# Mutating a minibinder against an Actinomycetes transcriptional regulator

Target, a transcriptional regulator from Actinomycetes (possibly one domain of it): MTIKEHTRFRDIKPYFTPESLDDLKGPYTGEITVSHSVLWIGNGKVDLSQDGGVQLAYQALLAEGTPLDQTDGLNKKRLIEVWPHLRLDPRVTQLWESKFPELPRRAEWTRTKKNNVA

Starting binder: NLEYLTEEERRRLEIYEYYSGKLFMILDYMEYLLEKGVNEEEFRYLIDQFEKLKEEAERNGYSAYEYSERFRRIIEEYRRRR

In silico complex, binder last:
């Protein structure tokens, strides 16, 4: 039975991932252009040689990007390196860490699950 | 205990999602520009945008208090560099 008048919490804002981190084709550094649908402020160009630029672009791509936005903008090596330092909604963190074992674990739930393995 | 939301809870969460994302992104962008070096006109535009969006958010029932502390620190850093 479907309760059409109620929306599940997860259904309010969808988050996306690529199929694999190997799909990520973005440059490790330098300037990238990010769609205004992902980064609504500024001219869409972000300098990844600046630590703040990486945080700005990556946080936006993870939170607002389609899989295509993400594959075009994110770099696998850079993502793994910066992952512990990104300011992310817990829903994004949980989704990506549950799907991609390459990402450094920072979530308390991951350590709790490991300790409860029977 | 229920994963489903009432209509009012859904509306509040939609308001939260909309404003929290926008305010957070403005602050990230301001910090990026401070590191990169910005002209004053561009930075004042961002200040105006943050304040405008914060006021709009508060009118719609979203408290932007958690962003105000970060915003203040960014402004202090901006003024120190002038």
């Amino acid at each position: 039975m479907t309760i059409k008048e109620h929306t599940r919490f997860r259904d309010i804002k969808p988050y996306f991932t690529p199929e694999s981190l190997d799909d990520l084709k973005g440059p490790y550094t330098g300037e990238i252009t990010v769609s205004h649908s992902v980064l609504w402020i500024g001219n869409g160009k972000v300098d990844l040689s600046q630590d703040g630029g990486v945080q700005l672009a990556y946080q936006a791509l993870l939170a607002e990007g389609t899989p295509l936005d993400q594959t075009d903008g994110l770099n696998k090596k850079r993502l793994i390196e910066v992952w512990p330092h990104l300011r992310l909604d817990p829903r994004v963190t949980q989704l990506w860490e549950s799907k991609f074992p390459e990402l450094p674990r920072r979530a308390e739930w991951t350590r709790t699950k490991k300790n409860n393995v029977a | 205990n229920l994963e489903y939301l009432t209509e009012e809870e859904r509306r509040r969460l939609e308001i939260y999602e909309y404003y929290s994302g926008k305010l957070f992104m403005i602050l990230d962008y301001m910090e990026y520009l401070l590191e990169k070096g910005v002209n004053e006109e561009e930075f004042r535009y961002l200040i105006d945008q943050f304040e405008k969006l914060k006021e709009e958010a508060e009118r719609n029932g979203y408290s932007a208090y958690e962003y105000s502390e970060r915003f203040r620190r960014i402004i202090e850093e901006y003024r120190r560099r002038r």

All structures and binding changes here are computed predictions, not measurements.

## Design 1: K22F+Y29K+L53I

The predicted effect of K22F+Y29K+L53I on affinity is strongly detrimental. In the incumbent, the best design so far, binder Y29 on helix 1 lies against target I41, G42 and L56, while binder K22 and, marginally, L53 touch target W40. The variant cannot be placed reliably. Burying a charged lysine in place of the tyrosine ring may be costly, though no mutation is tested alone.

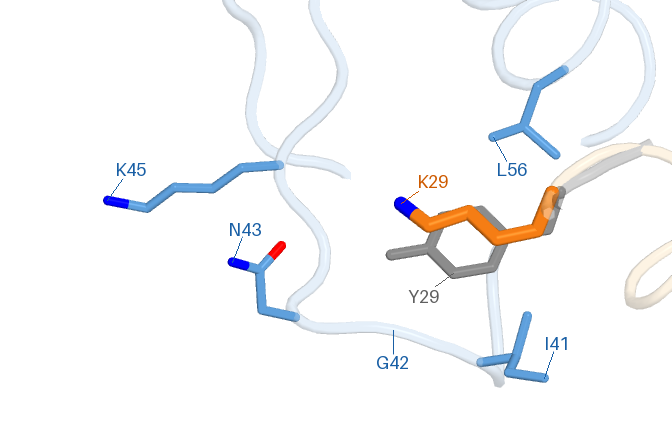
Y29K near target I41, G42 and L56, with the variant laid onto the earlier pose (old side chain gray, new orange, target blue). Each close-up shows one of several predicted models, with close polar atoms joined by dashes; the discussion ignores those that don't recur across predictions.

## Design 2: E3Y+D28P+Y29E

With E3Y+D28P+Y29E installed, the binder is expected to be far inferior. No dependable complex emerges. Binder D28 normally hydrogen-bonds to target Q59, and a proline there could distort helix 1. Glutamate at 29 also seems ill suited to a nonpolar patch. Binder E3 has only fleeting contacts to lose.

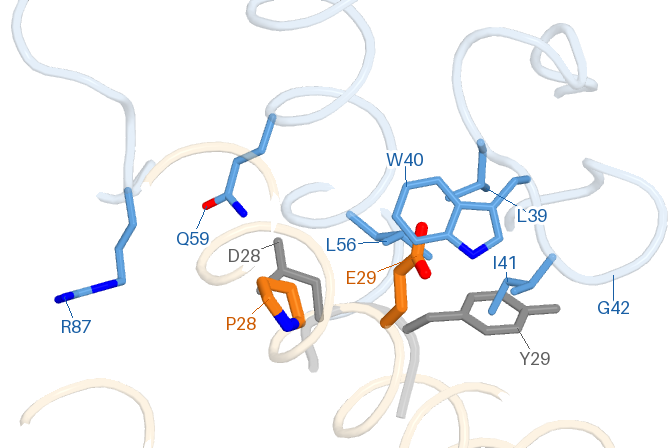
Y29E and D28P beside target I41, L56 and Q59.

## Design 3: M25I+D28A+S63D

Against the incumbent, M25I+D28A+S63D is predicted to bind much more weakly. Binder M25 touches target L39, W40 and A60; isoleucine gives up L39 and meets E64 instead. Binder A28 cannot hydrogen-bond to target Q59, and the binder's N-terminal loop loses contacts with target H6 and I12. Binder position 63 stays off the interface.

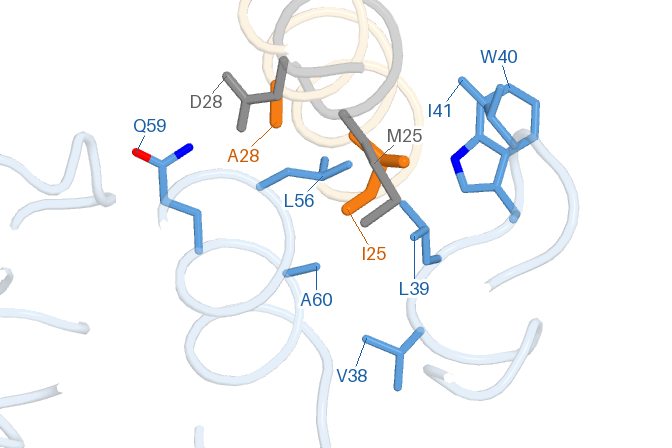
M25I and D28A among target L39, W40, Q59 and A60.

## Design 4: L13V+E17R+M25F

Here L13V+E17R+M25F sharply lowers predicted binding. The shorter binder V13 no longer reaches target F9 and I12. Binder R17 pairs with target D89, but replaces a salt bridge to target R91 with like-charge proximity. Binder F25 exchanges target A60 for I41 and L56.

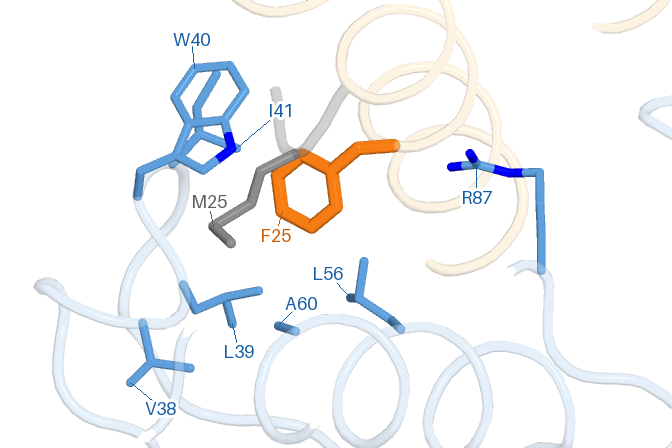
M25F surrounded by target L39, W40, I41 and L56.

## Design 5: E14R+K22Q

With E14R+K22Q introduced, computed affinity falls steeply. Binder R14 only grazes target I12, where glutamate made steady contact, while binder Q22 still meets target W40. The binder repositions, and its Y4 and L5 lose contacts with the target's N-terminal segment. The local changes do little to explain so large a drop.

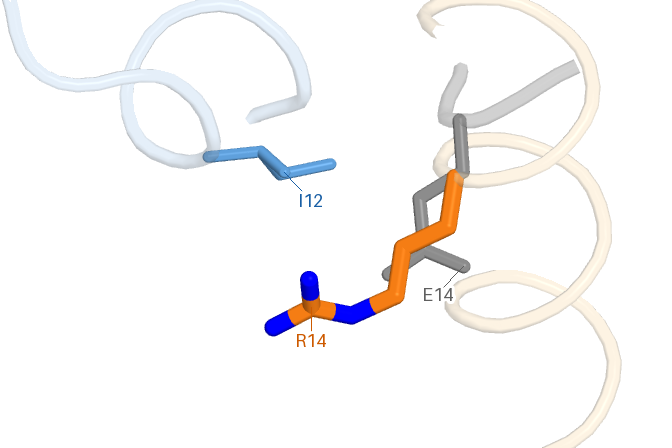
E14R next to target I12.

## Design 6: T6N+E14F+M25F

In the presence of T6N+E14F+M25F, modelled binding appears greatly diminished. Neither N6 nor F14 of the binder holds a contact, and F25 again trades target A60 for I41 and L56. The binder moves, breaking L5's backbone hydrogen bonds to target H6 and T7. A rigid ring may fit position 25 less well than flexible methionine.

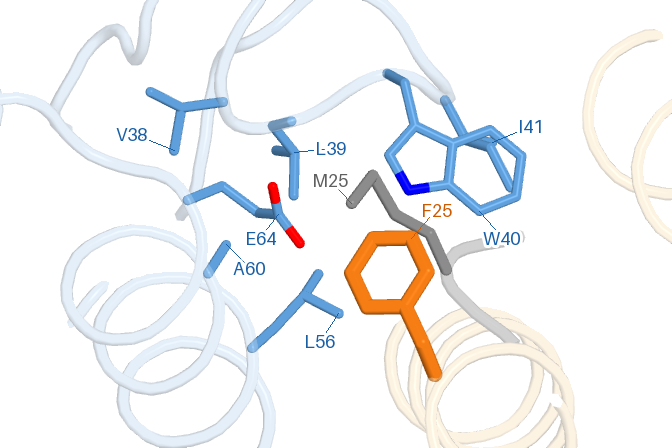
M25F near target L39, W40, I41 and L56.

## Design 7: M25I+E35Q+Q49K

The expected effect of M25I+E35Q+Q49K on affinity is detrimental. Binder I25 retains only target W40, losing L39 and A60. Binder Q35 preserves the hydrogen bond to the backbone of target G52, and binder K49 on helix 2 adds contact with W40. These apparently cannot offset thinner packing at 25 and a looser binder N-terminus.

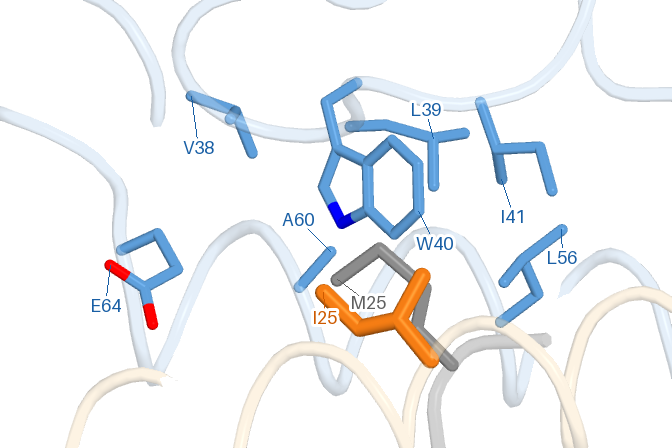
M25I facing target L39, W40 and A60.

## Design 8: E3D+L13R+K22R

With E3D+L13R+K22R installed, the binder is predicted to be inferior. Binder D3 gains a salt bridge to target R10, and binder R22 stays against target W40. Binder R13, however, abandons the nonpolar contacts leucine makes with target F9 and I12. The binder also settles differently, losing L5's backbone hydrogen bonds.

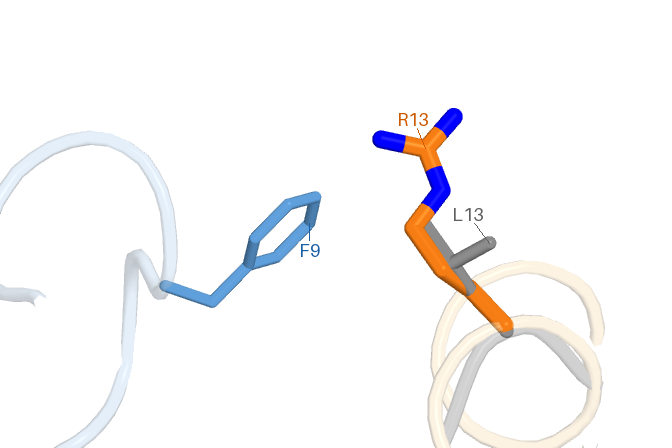
L13R near target F9, with the old binder laid onto the new pose.

## Design 9: E14R+F24N

Compared with the incumbent, E14R+F24N is predicted to bind more tightly. Binder R14 leaves target I12 and brushes D11, while binder N24 keeps phenylalanine's contact with target R87. Elsewhere, binder K22 gains a backbone hydrogen bond with target W40 and binder I26 reaches target I41, although binder L5 and E17 lose some contacts.

Since E14R also appears in the much weaker design 5, its partner mutation evidently matters; a small polar residue may suit the surroundings of target R87. Both mutations carry forward in the new incumbent.

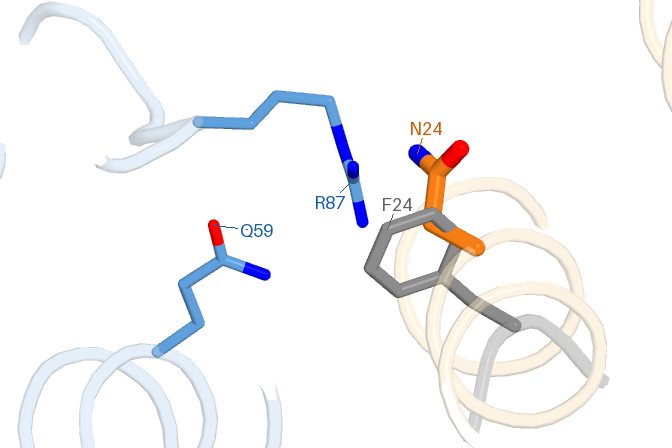
F24N beside target Q59 and R87.

## Design 10: G21H+E35Q

Here G21H+E35Q lowers predicted binding. Binder H21 hydrogen-bonds to target E64, where glycine offered nothing, and binder Q35 turns a marginal contact into a hydrogen bond with the target G52 backbone. Both look favorable, but the backbone bond between binder K22 and target W40 disappears. The contacts leave the net loss largely unexplained.

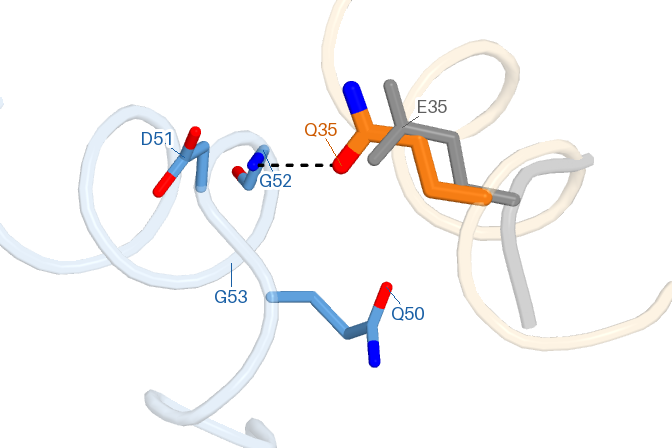
E35Q near target Q50, D51 and G52.

## Design 11: G21H+M25I

With G21H+M25I introduced, modelled affinity falls. Binder H21 again bonds to target E64, and binder K22 again loses its backbone bond. Binder I25 merely skims the pocket that methionine fills between target L39, W40 and A60, plausibly because isoleucine is shorter and branches near the backbone.

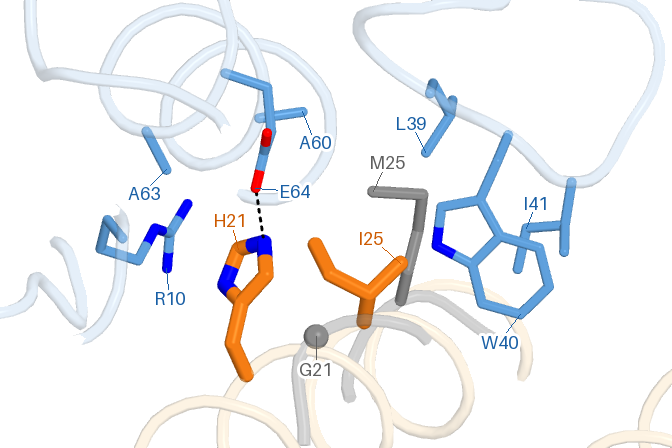
M25I and G21H near target L39, W40, A60 and E64.

## Design 12: Y4Q+Y29T

In the presence of Y4Q+Y29T, predicted binding appears severely diminished. The model finds no convincing arrangement for the pair. Binder Y4 has no lasting contact in the incumbent, so suspicion falls on position 29, where threonine is probably too small to cover target I41, G42 and L56.

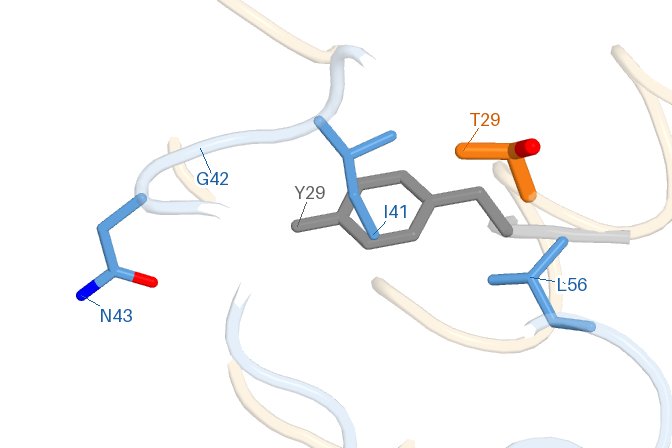
Y29T facing target I41, G42 and L56.

## Design 13: M25I+I26T+E42L

The computed effect of M25I+I26T+E42L on affinity is strongly detrimental. Binder I25 loses target L39, binder T26 barely maintains isoleucine's contacts with target W40 and I41, and binder L42 only brushes I41. Binder Y29 also slips from target G42 toward L39. Weakening adjacent nonpolar contacts probably loosens the interface's core.

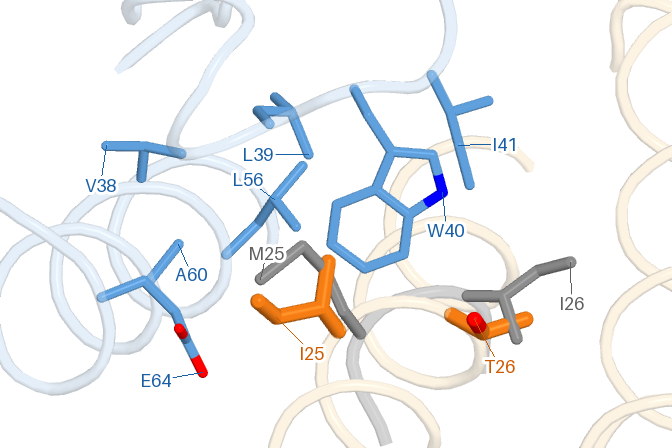
M25I and I26T beside target L39, W40 and I41.

## Design 14: R10Y+K22Q+Y29W

With R10Y+K22Q+Y29W installed, the binder is expected to be markedly inferior. Binder Y10 exchanges a salt bridge to target D11 for contact with T7 and I12, and binder Q22 lacks the backbone bond to target W40. Binder W29 adds target L39 and V46, but binder M25 loses target A60 and binder Y32 loses packing against target D47. The larger ring may displace its neighbors.

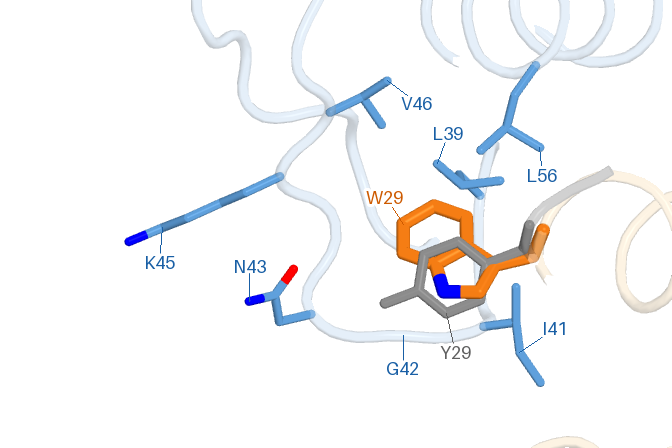
Y29W among target L39, I41, G42, V46 and L56.

## Design 15: K22V+Y29M

Set against the incumbent, K22V+Y29M is predicted to bind far more weakly. Binder V22 touches target W40 without the backbone bond. Binder M29 keeps target I41 and L56 but swaps G42 for L39, and binder M25 again loses target A60. Hydrophobicity alone seems insufficient at 29, although K22V may share the blame.

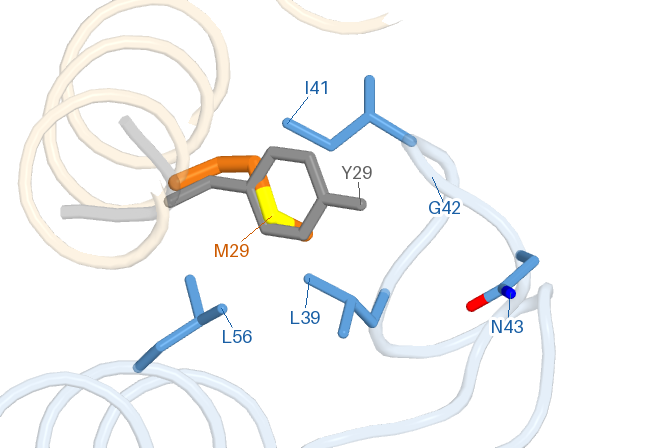
Y29M near target L39, I41, G42 and L56.

## Design 16: G21H+D28A+L53F

Here G21H+D28A+L53F raises predicted binding. Binder H21 lies against target A63 and hydrogen-bonds to E64. Binder A28 gives up aspartate's bonds to target Q59 and R87, and binder F53 leaves target W40. New hydrogen bonds join binder N24 to the target R87 backbone and binder E17 to target Y15, while binder K22, M25 and I26 each shed an interaction.

G21H and D28A both appear in weaker designs, so the benefit belongs to this combination, which perhaps lets helix 1 settle toward its new polar partners. All three mutations carry forward in the new incumbent.

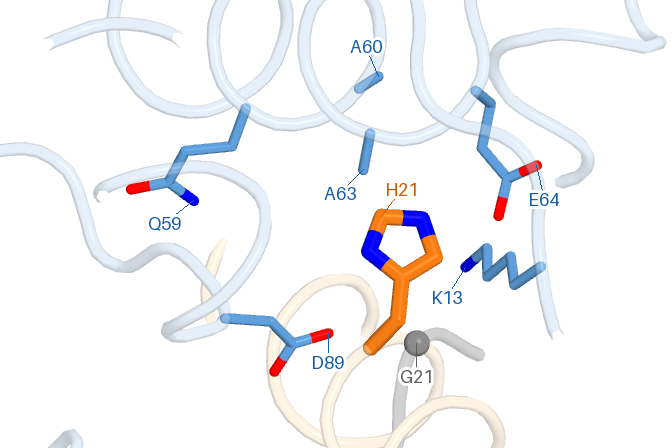
G21H beside target A63 and E64.

## Design 17: Y32Q+Q49N+R70A

With Y32Q+Q49N+R70A introduced, expected affinity drops sharply. The complex cannot be modelled with confidence. In the incumbent, binder Y32 spans target V46, D47, Q50, G52, G53 and L56 and hydrogen-bonds to the D47 backbone, a footprint glutamine is unlikely to reproduce. Binder Q49 only grazes target W40, and removing binder R70's like charge near target R87 brings no rescue.

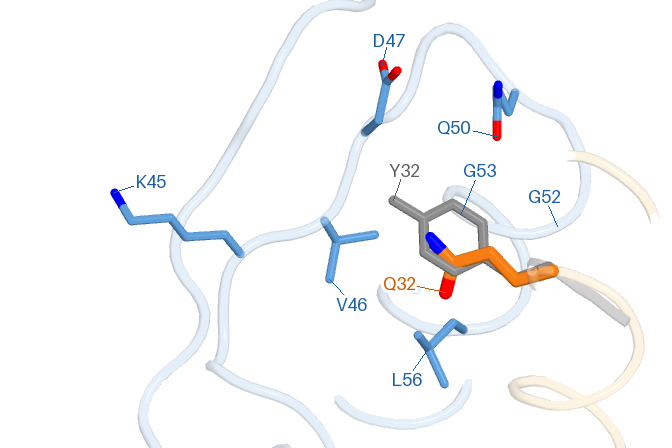
Y32Q among target V46, D47, Q50, G52 and L56.

## Design 18: N24W+Y29W+E35T

In the presence of N24W+Y29W+E35T, computed binding appears greatly diminished. No trustworthy placement results. The mutations replace binder N24 and E35, which hydrogen-bond to the backbones of target R87 and G52, along with the well-seated Y29. Two tryptophans may overcrowd this face of helix 1.

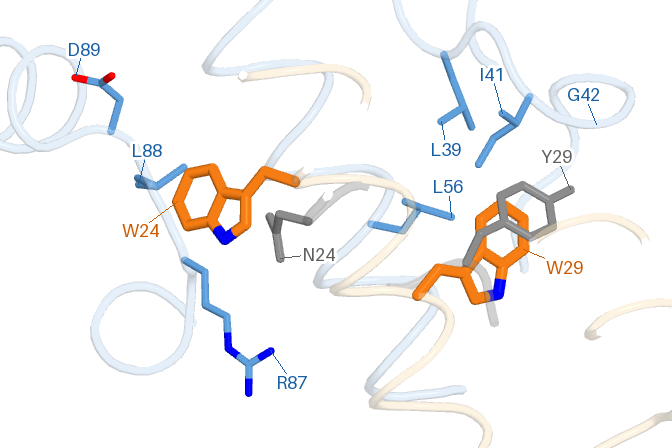
Y29W and N24W near target I41, G42, L56 and R87.

## Design 19: I26V+E35K

No appreciable effect on affinity is expected from I26V+E35K. Binder V26 still touches target W40. Binder K35 loses the hydrogen bond to target G52, but salt bridges from binder E7 to target R10 and binder K36 to target D47 may compensate. The incumbent stays.

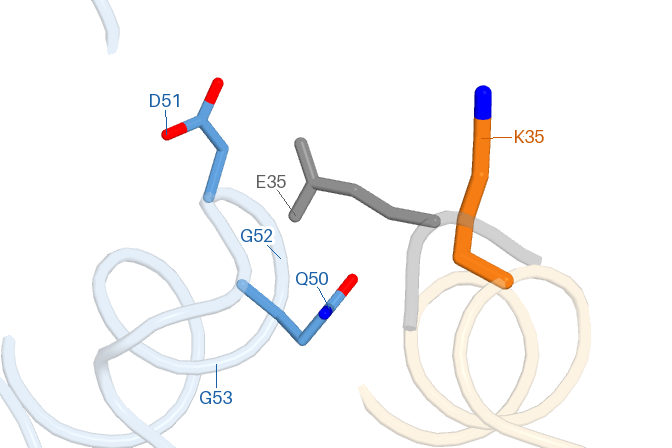
E35K near target Q50, D51 and G52.

## The resulting binder

The best overall is design 16, carrying E14R+G21H+F24N+D28A+L53F. It has a confidently modelled interface and is predicted to bind far better than the starting design.

Final binder: NLEYLTEEERRRLRIYEYYSHKLNMILAYMEYLLEKGVNEEEFRYLIDQFEKFKEEAERNGYSAYEYSERFRRIIEEYRRRR

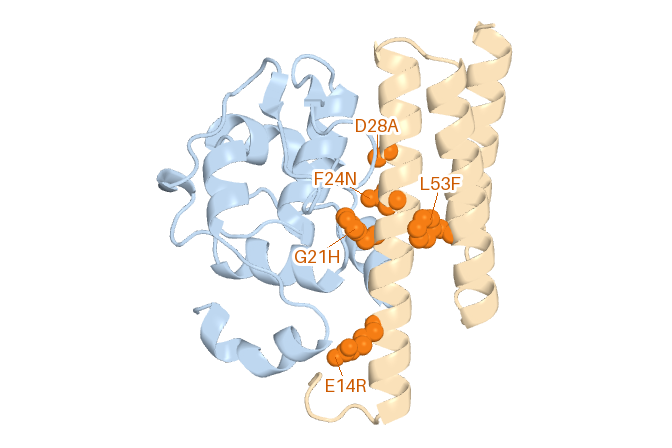
The final complex, with the target pale blue, the binder pale orange and side chains that differ from the start as orange spheres.

## What this target wants from a binder

The predictions favor a helix presenting a nonpolar core: binder M25 against target W40, L56 and A60, Y29 over target I41 and G42, and Y32 reaching the target D47 backbone. Flexible methionine and both tyrosines are best kept, since every design replacing one is predicted to bind more weakly, although always alongside other mutations. Target W40 also appears to favor lysine at binder 22 and an aliphatic side chain at 26, where valine is tolerated. Binder L13 supplies nonpolar contact with target I12.

Around that core, the models favor polar partners: binder E17 for target Y15 and R91, H21 for target E64, and N24 for the target R87 backbone. H21 and the small A28 look useful only in combination, while binder position 35 can accept a charge reversal.

The predictions argue against charged, smaller or bulkier replacements at binder 29, branched or aromatic residues at 25, loss of the ring at 32, and proline within helix 1. Added contacts alone do not ensure a predicted gain, especially when the core packing is disturbed.